# Design review: a nanobody against a BolA family regulator

## The starting design and how it sits

The starting design is a 116-residue nanobody modelled against a BolA family transcriptional regulator from Alphaproteobacteria.

Target sequence: MGKIAAAIKEKLTIAFNPSQLEVRDESHKHAGHAGHAAHAAEHGSSGESHFHVIIRSEKFDGLSRLAKHRAVMEVLDEEMKLIHAFSLDADC

Starting nanobody: QLQLVESGGGLVQAGGSLRLSCTASGSIDNMGWFRQGPGKEREFVAYINYSGDRIYYADSVKGRFTISRDNAKNTLYLQMNSLKSEDTAVYYCAARSRLSFFKIVWGKGTRVTVSS

A model of the two together, with the target as the first chain:
């Protein structure tokens, strides 16, 4: 597991105490993109650029879909600055 | 507003033990321990949820470290046994505030040095 993936997993675990959490590094699907090379040069050489997250947590009870998304993005504000793309499947 | 203060770090010989504490200035939810060794990135050590029924450890510390908490005192503990030189690091606690929506708060750290 790469450094950014580990940080995402750790922060979401503390913030949401999830019953299910899966952090998928999908950077290999985009390795040939010119933006990936520029991103790595700008932010160091992690190579982790594209993530999909599946998270289930009782902490999402009573939150709209938009509020769930905002809550996750707020927790991961530092990581969002380091990656190109992030997709999320968040629910109770 | 919410502040976390770690204590209990120090110099210990390999094979020894230390207990770290992290005291919060307010009500805390999920908590964890992290560490940063010399010249290394911060890494996960251990996690405990509010009720204490979910606990996770990094593979490198399983069987040697025990996380626990005392909710009445807003305090997190890390019992570190069978210490190795590789455990030398600044140890940080992190917690979700029960009063701040989904924000994670970090302590300033306590230094642990394990000599051979």

Every structure and binding outcome here is computed, not measured. Numbering is sequential along each chain and follows no antibody scheme.

The nanobody covers the target's first helix, with binder Phe34, Phe44, Tyr47, Tyr56 and Ile104 lying along target Glu10, Lys11, Thr13 and Ile14. Binder Asn30 and Arg96 hydrogen-bond to the backbone at the helix's end, while Tyr47, Asn49 and Arg54 meet the target stretch that follows, Asn17 to Ser19. Binder Phe102 rests on a hydrophobic patch, and Asp29 and Glu41 form salt bridges with target Lys59 and Lys3, respectively. Each round makes one substitution in the working design, the best so far.

## CDR3 and the surface around target Phe16

Round 1 tries p.Arg96Thr; binding rises, per model. Binder Arg96 touches target Ala15 and bonds to its backbone, but holds a positive charge near target Lys59. Threonine gives up the bond and packs against both Ile14 and Ala15, while binder Arg54 gains a hydrogen bond to target Asn17. Relief of charge repulsion probably contributes, and Thr96 is carried forward.

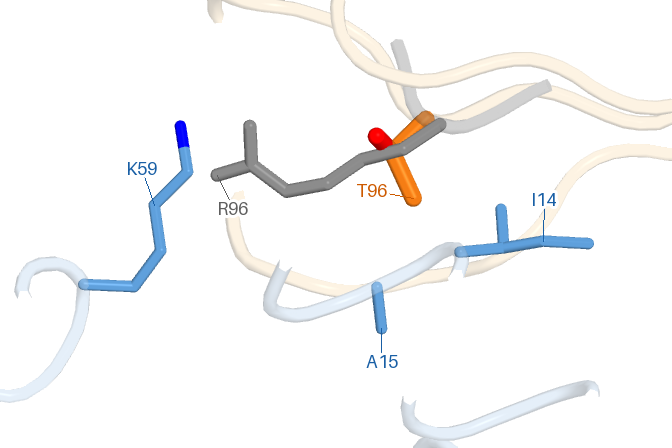
The p.Arg96Thr site, with the old side chain gray, the new one orange, and target Ile14, Ala15 and Lys59 blue. Only one of the repeated predictions is pictured each time, with dashes for its possible hydrogen bonds; the text counts only contacts that most of the models share.

Introducing p.Phe102Arg in round 2 is predicted to raise binding. The phenylalanine lies against target Phe16, Leu63 and Ala71; arginine instead meets Glu74, on a target helix, and forms a salt bridge. The charge pair appears to be worth more here than the hydrophobic contacts. Arg102 joins the working design.

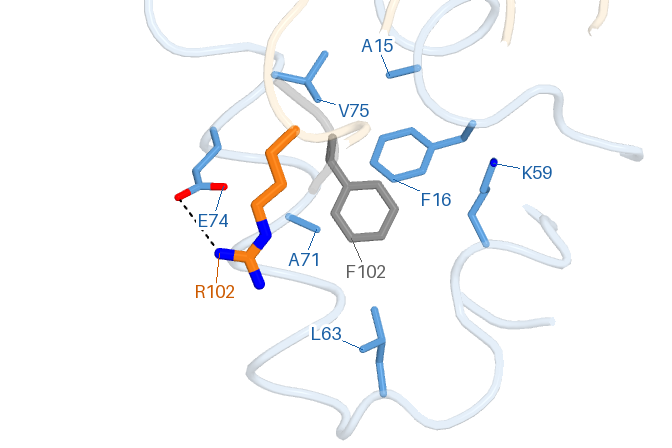
The p.Phe102Arg site, with target residues including Phe16, Leu63, Ala71 and Glu74.

In round 3, variant p.Phe101Gly behaves as a weaker binder in the model. In the working design, binder Phe101 rests against target Phe16 and Lys59, whereas glycine keeps no lasting contact. Removing the ring probably costs packing and may loosen the loop. Phe101 stays.

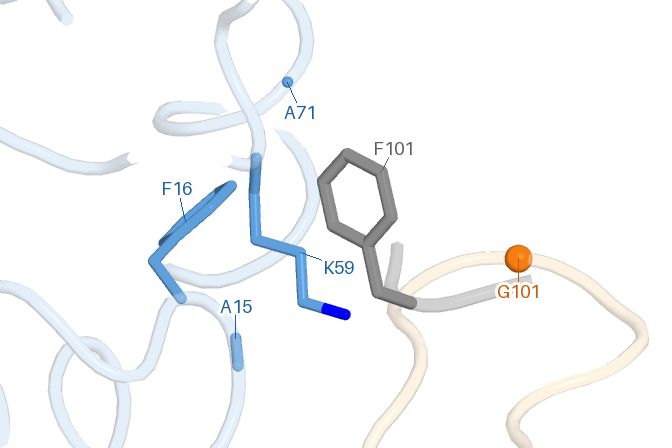
Substitution p.Phe101Gly beside target Ala15, Phe16, Lys59 and Ala71.

The affinity of round 4's p.Phe101Leu variant is estimated to be far below that of the working design. The complex cannot be placed reliably, so the fate of the contacts with target Phe16 and Lys59 is unknown. Hydrophobicity alone seems not to replace the ring, though the contacts do not explain why leucine fares worse than glycine.

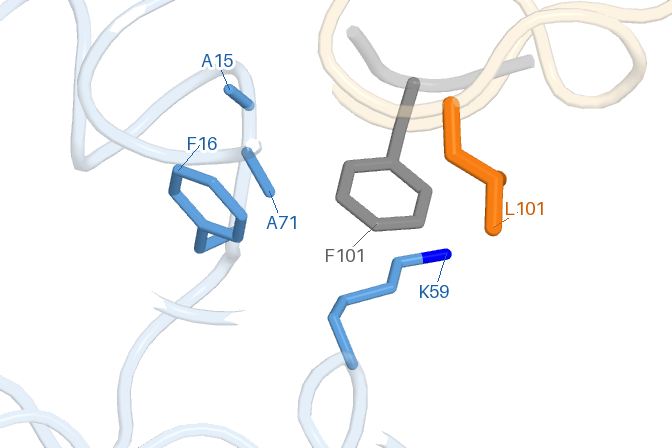
Variant p.Phe101Leu laid onto the earlier design's pose, near target Phe16 and Lys59.

## CDR1, CDR2 and target Asn17 and Lys59

Round 5 tries p.Ile55Thr; predicted binding drops sharply. Neither side chain makes steady contact with the target, yet binder Asn49 loses its packing against target Asn17, and binder Tyr56 leaves target Thr13. Isoleucine may support the shape of CDR2 in a way that the smaller, polar threonine cannot, and it is retained.

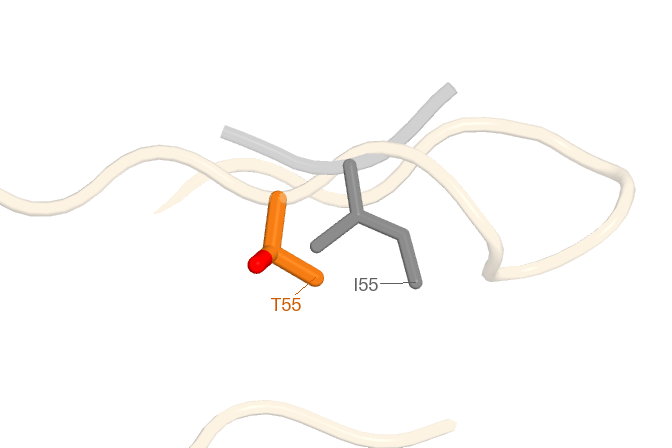
The p.Ile55Thr site, with no target residue close enough to be drawn.

Introducing p.Asp29Trp in round 6 is expected to lower binding greatly. Binder Asp29, in CDR1, pairs with target Lys59, and the variant yields no trustworthy binding arrangement. Tryptophan removes the negative charge and adds considerable bulk, either of which could be responsible.

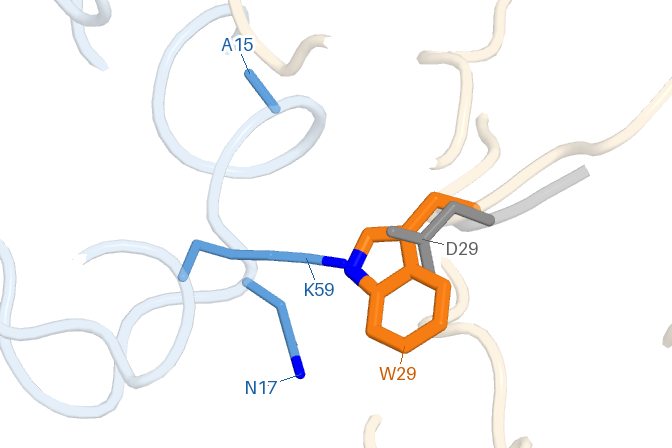
Variant p.Asp29Trp laid onto the earlier design's pose, with target Ala15, Asn17 and Lys59.

Variant p.Asn49Thr, in round 7, is modelled as a severely compromised binder. Binder Asn49 sits against target Asn17, but with threonine the nanobody's placement becomes uncertain. A side chain that branches right beside the backbone may fit this spot poorly. The working design is unchanged.

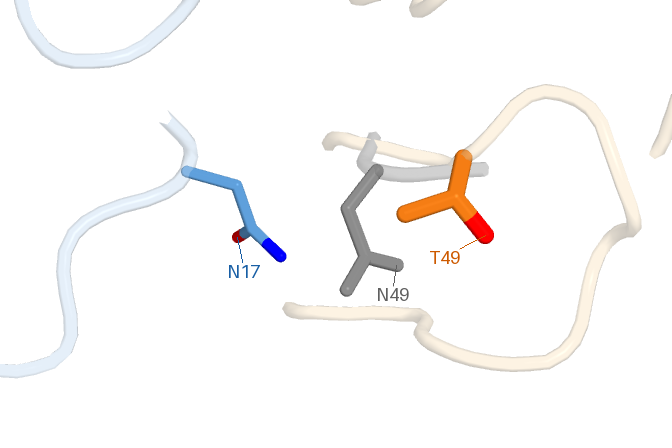
Substitution p.Asn49Thr beside target Asn17.

In round 8, the p.Asn49Ser variant's affinity is estimated to exceed that of the working design. Serine keeps the packing against target Asn17. Binder Asp53 gains a hydrogen bond to Asn17, while binder Arg54 loses its bonds to that side chain and to the target Pro18 backbone. Serine offers threonine's hydroxyl without its methyl branch, so compactness may be what permits this rearrangement. Ser49 is carried forward.

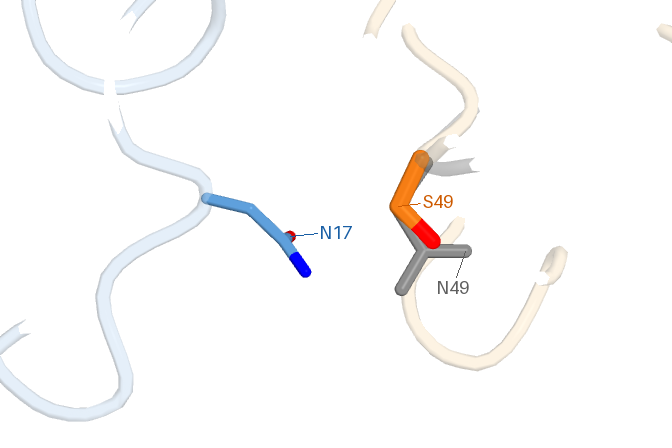
Substitution p.Asn49Ser beside target Asn17.

## The helix end at target Ile14 and nearby Lys59

Round 9 tries p.Asn30Leu; binding falls steeply, per model. Binder Asn30 packs against target Ile14 and hydrogen-bonds to its backbone, while the variant has no dependable pose. Leucine is similar in size but its side chain cannot make that bond, which suggests that the amide matters.

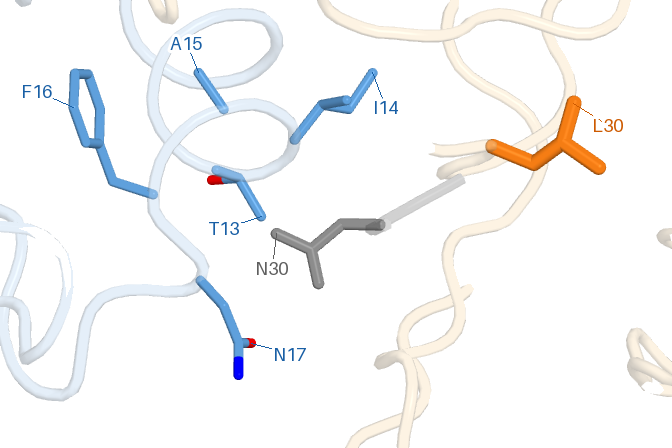
Variant p.Asn30Leu laid onto the earlier design's pose, with target Thr13 through Asn17.

Introducing p.Ala95Tyr in round 10 is predicted to weaken binding greatly. At the base of CDR3, either residue only grazes target Ile14. Binder Thr96 picks up packing against Ile14, but binder Arg102 loses its salt bridge to target Glu74. The large ring may shift the loop while adding little contact of its own. Ala95 stays.

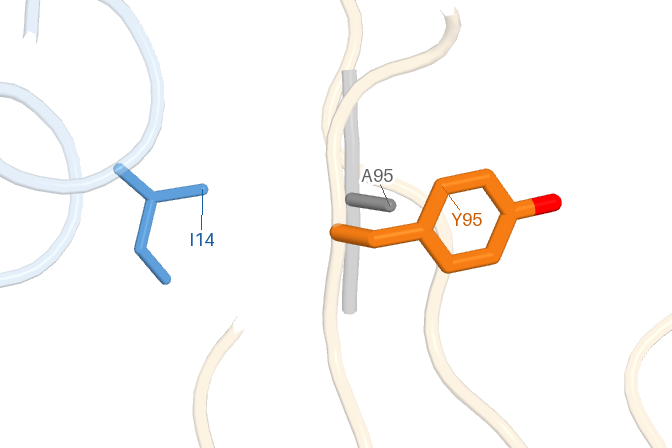
The p.Ala95Tyr site with target Ile14.

In round 11, variant p.Asp29Pro behaves as a much poorer binder in the model. Proline cannot reproduce the aspartate's salt bridge to target Lys59, and no reliable complex emerges. It may also constrain CDR1, but loss of charge is the explanation it shares with tryptophan.

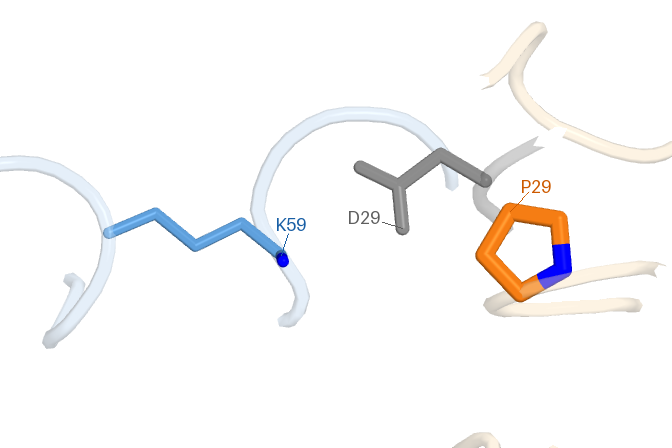
Substitution p.Asp29Pro near target Lys59.

The affinity of round 12's p.Asp29Tyr variant is estimated to be far lower than that of the working design. A neutral residue again replaces the partner of target Lys59, and the binding mode is unresolved. Similar results from two aromatics and a compact proline point to the charge, and Asp29 is retained.

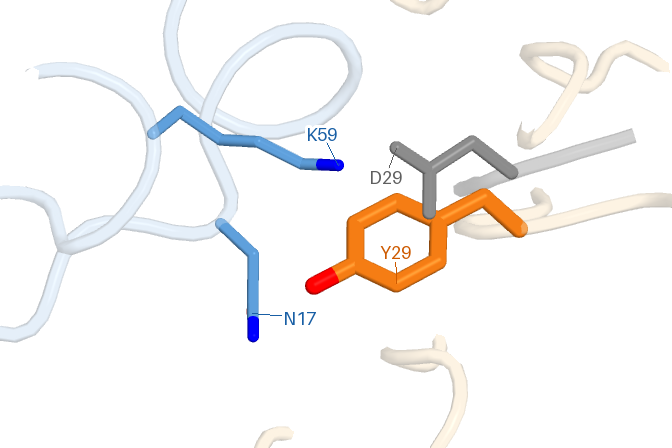
Substitution p.Asp29Tyr near target Asn17 and Lys59.

## The contacts from target Thr13 to Ser19

Round 13 tries p.Tyr47Asn; computed binding drops. Like the tyrosine, asparagine hydrogen-bonds to target Asn17 and the Thr13 backbone, but it loses the packing against Thr13 and Ile14. Binder Asn30 trades packing on target Ile14 for a bond to the Ala15 backbone, and binder Glu41 leaves target Lys3. New contacts, from binder Arg42 to target Glu10 and binder Phe44 to target Thr13, apparently do not make up for the ring. Tyr47 stays.

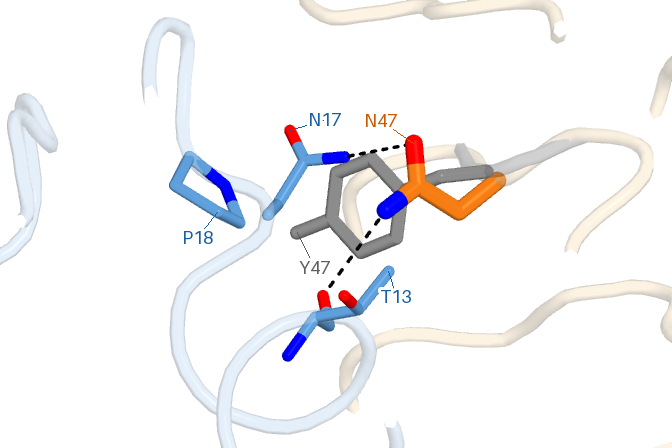
The p.Tyr47Asn site with the old binder laid onto the new pose, showing target Thr13, Asn17 and Pro18.

Introducing p.Arg54Asn in round 14 is expected to lower binding. Binder Arg54 bonds to the backbone of target Asn17 and lies against Ser19, on a strand; asparagine bonds to the Asn17 side chain instead. Binder Ser49 and Asp53 lose their contacts with Asn17, and binder Phe101 leaves target Phe16. The shorter residue may compete with its neighbours for the same partner.

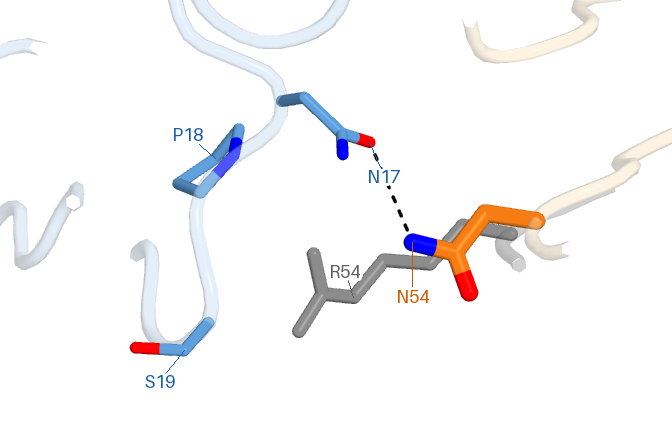
Substitution p.Arg54Asn beside target Asn17, Pro18 and Ser19.

Variant p.Asn30Gln, in round 15, is modelled as a far weaker binder. Glutamine keeps the amide that binder Asn30 presents to the target Ile14 backbone, yet the complex cannot be positioned with confidence. Taken with leucine, this suggests that the site needs the short reach as well as the polar group.

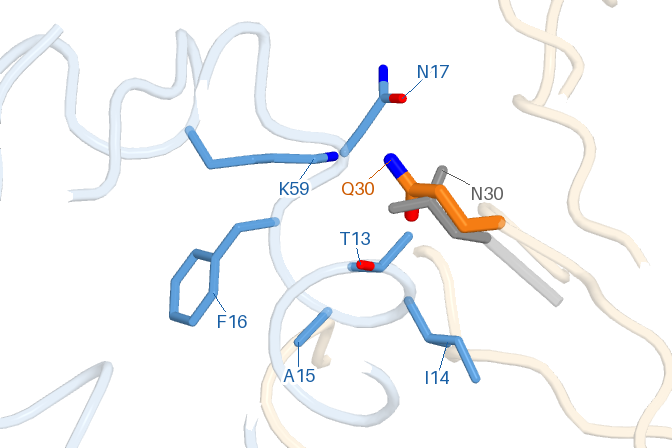
The p.Asn30Gln site with target Thr13 through Asn17.

In round 16, the p.Tyr56Asn variant's affinity is estimated to be much lower than that of the working design. Binder Tyr56 rests on target Thr13, whereas asparagine holds no steady contact. Binder Tyr47 loses its bond to the Thr13 backbone, and binder Ser49 and Asp53 release target Asn17, although binder Arg54 gains contacts with Asn17 and Pro18. The ring probably helps to seat this whole edge.

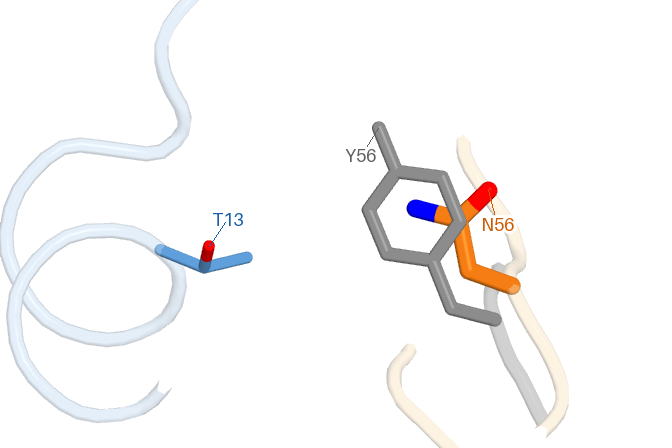
Substitution p.Tyr56Asn near target Thr13.

Round 17 tries p.Asp53Tyr; binding declines, per model. Binder Asp53 hydrogen-bonds to target Asn17, and tyrosine finds no lasting partner. Binder Asn30 and Arg54 gain contacts with Asn17, but binder Ser49 loses its own, and binder Tyr47 loses its bond to the target Thr13 backbone. A short hydrogen-bond acceptor seems to suit this network better, and Asp53 stays.

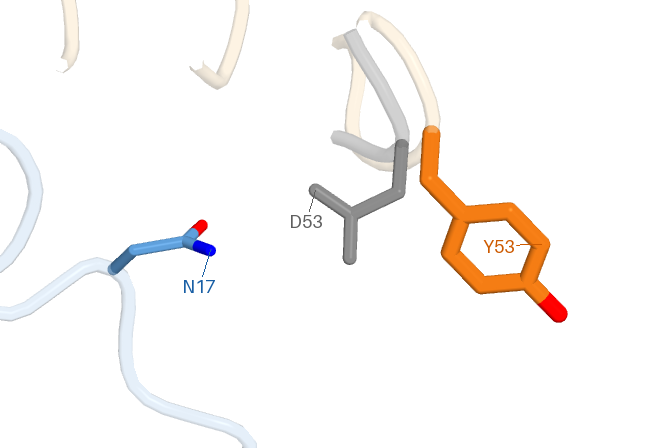
Substitution p.Asp53Tyr near target Asn17.

Introducing p.Asn30Ile in round 18 is predicted to reduce binding sharply. The branched, nonpolar side chain cannot supply the asparagine's bond to the target Ile14 backbone, and the model settles on no credible pose. As with leucine and glutamine, the likely cause is the loss of a precisely placed amide.

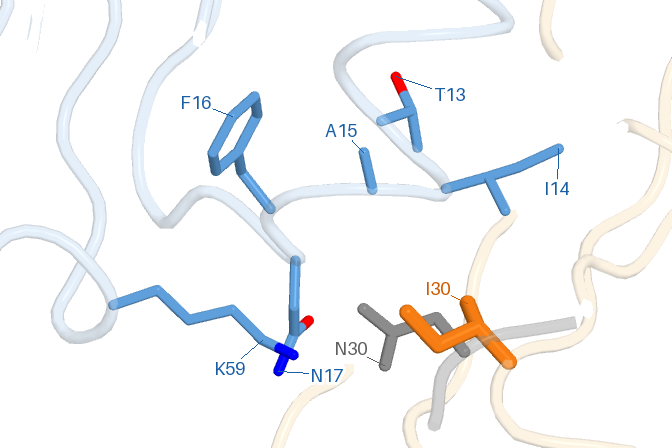
The p.Asn30Ile site with target Thr13 through Asn17.

## The whole interface

The best design of the series is p.Asn49Ser/p.Arg96Thr/p.Phe102Arg. It ranks far above the start in predicted binding, and its interface is modelled with moderate confidence. Binder Arg98 lies near the like charge of target Lys59, a feature that no round tests.

Final sequence: QLQLVESGGGLVQAGGSLRLSCTASGSIDNMGWFRQGPGKEREFVAYISYSGDRIYYADSVKGRFTISRDNAKNTLYLQMNSLKSEDTAVYYCAATSRLSFRKIVWGKGTRVTVSS

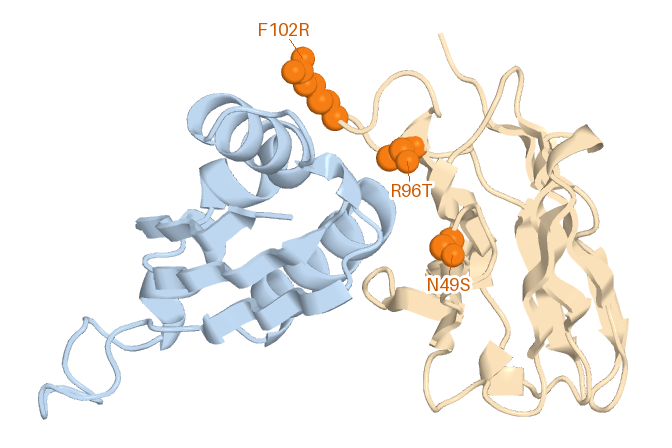
The whole final complex, with the target pale blue, the binder pale orange and the side chains of p.Asn49Ser/p.Arg96Thr/p.Phe102Arg as orange spheres.

The predictions favor a binder that combines aromatic packing with closely fitted polar contacts. Binder Tyr47 and Tyr56 cover the target helix around Thr13, and binder Phe101 meets target Phe16 and Lys59. Binder position 30 favors asparagine for the target Ile14 backbone. Around target Asn17, the preferred binder residues are a small serine at 49, aspartate at 53 and a long arginine at 54. Binder Phe34, Glu41, Phe44 and Ile104 also make contact, but their preferences are untested.

The predictions also favor complementary charge: binder Asp29 opposite target Lys59, neutral Thr96 in place of a positive residue near that lysine, and Arg102 opposite target Glu74. They argue against neutral replacements at 29, longer or nonpolar side chains at 30, threonine at 49 or 55, bulky rings at 53 or 95, and removal of the rings at 47, 56 and 101.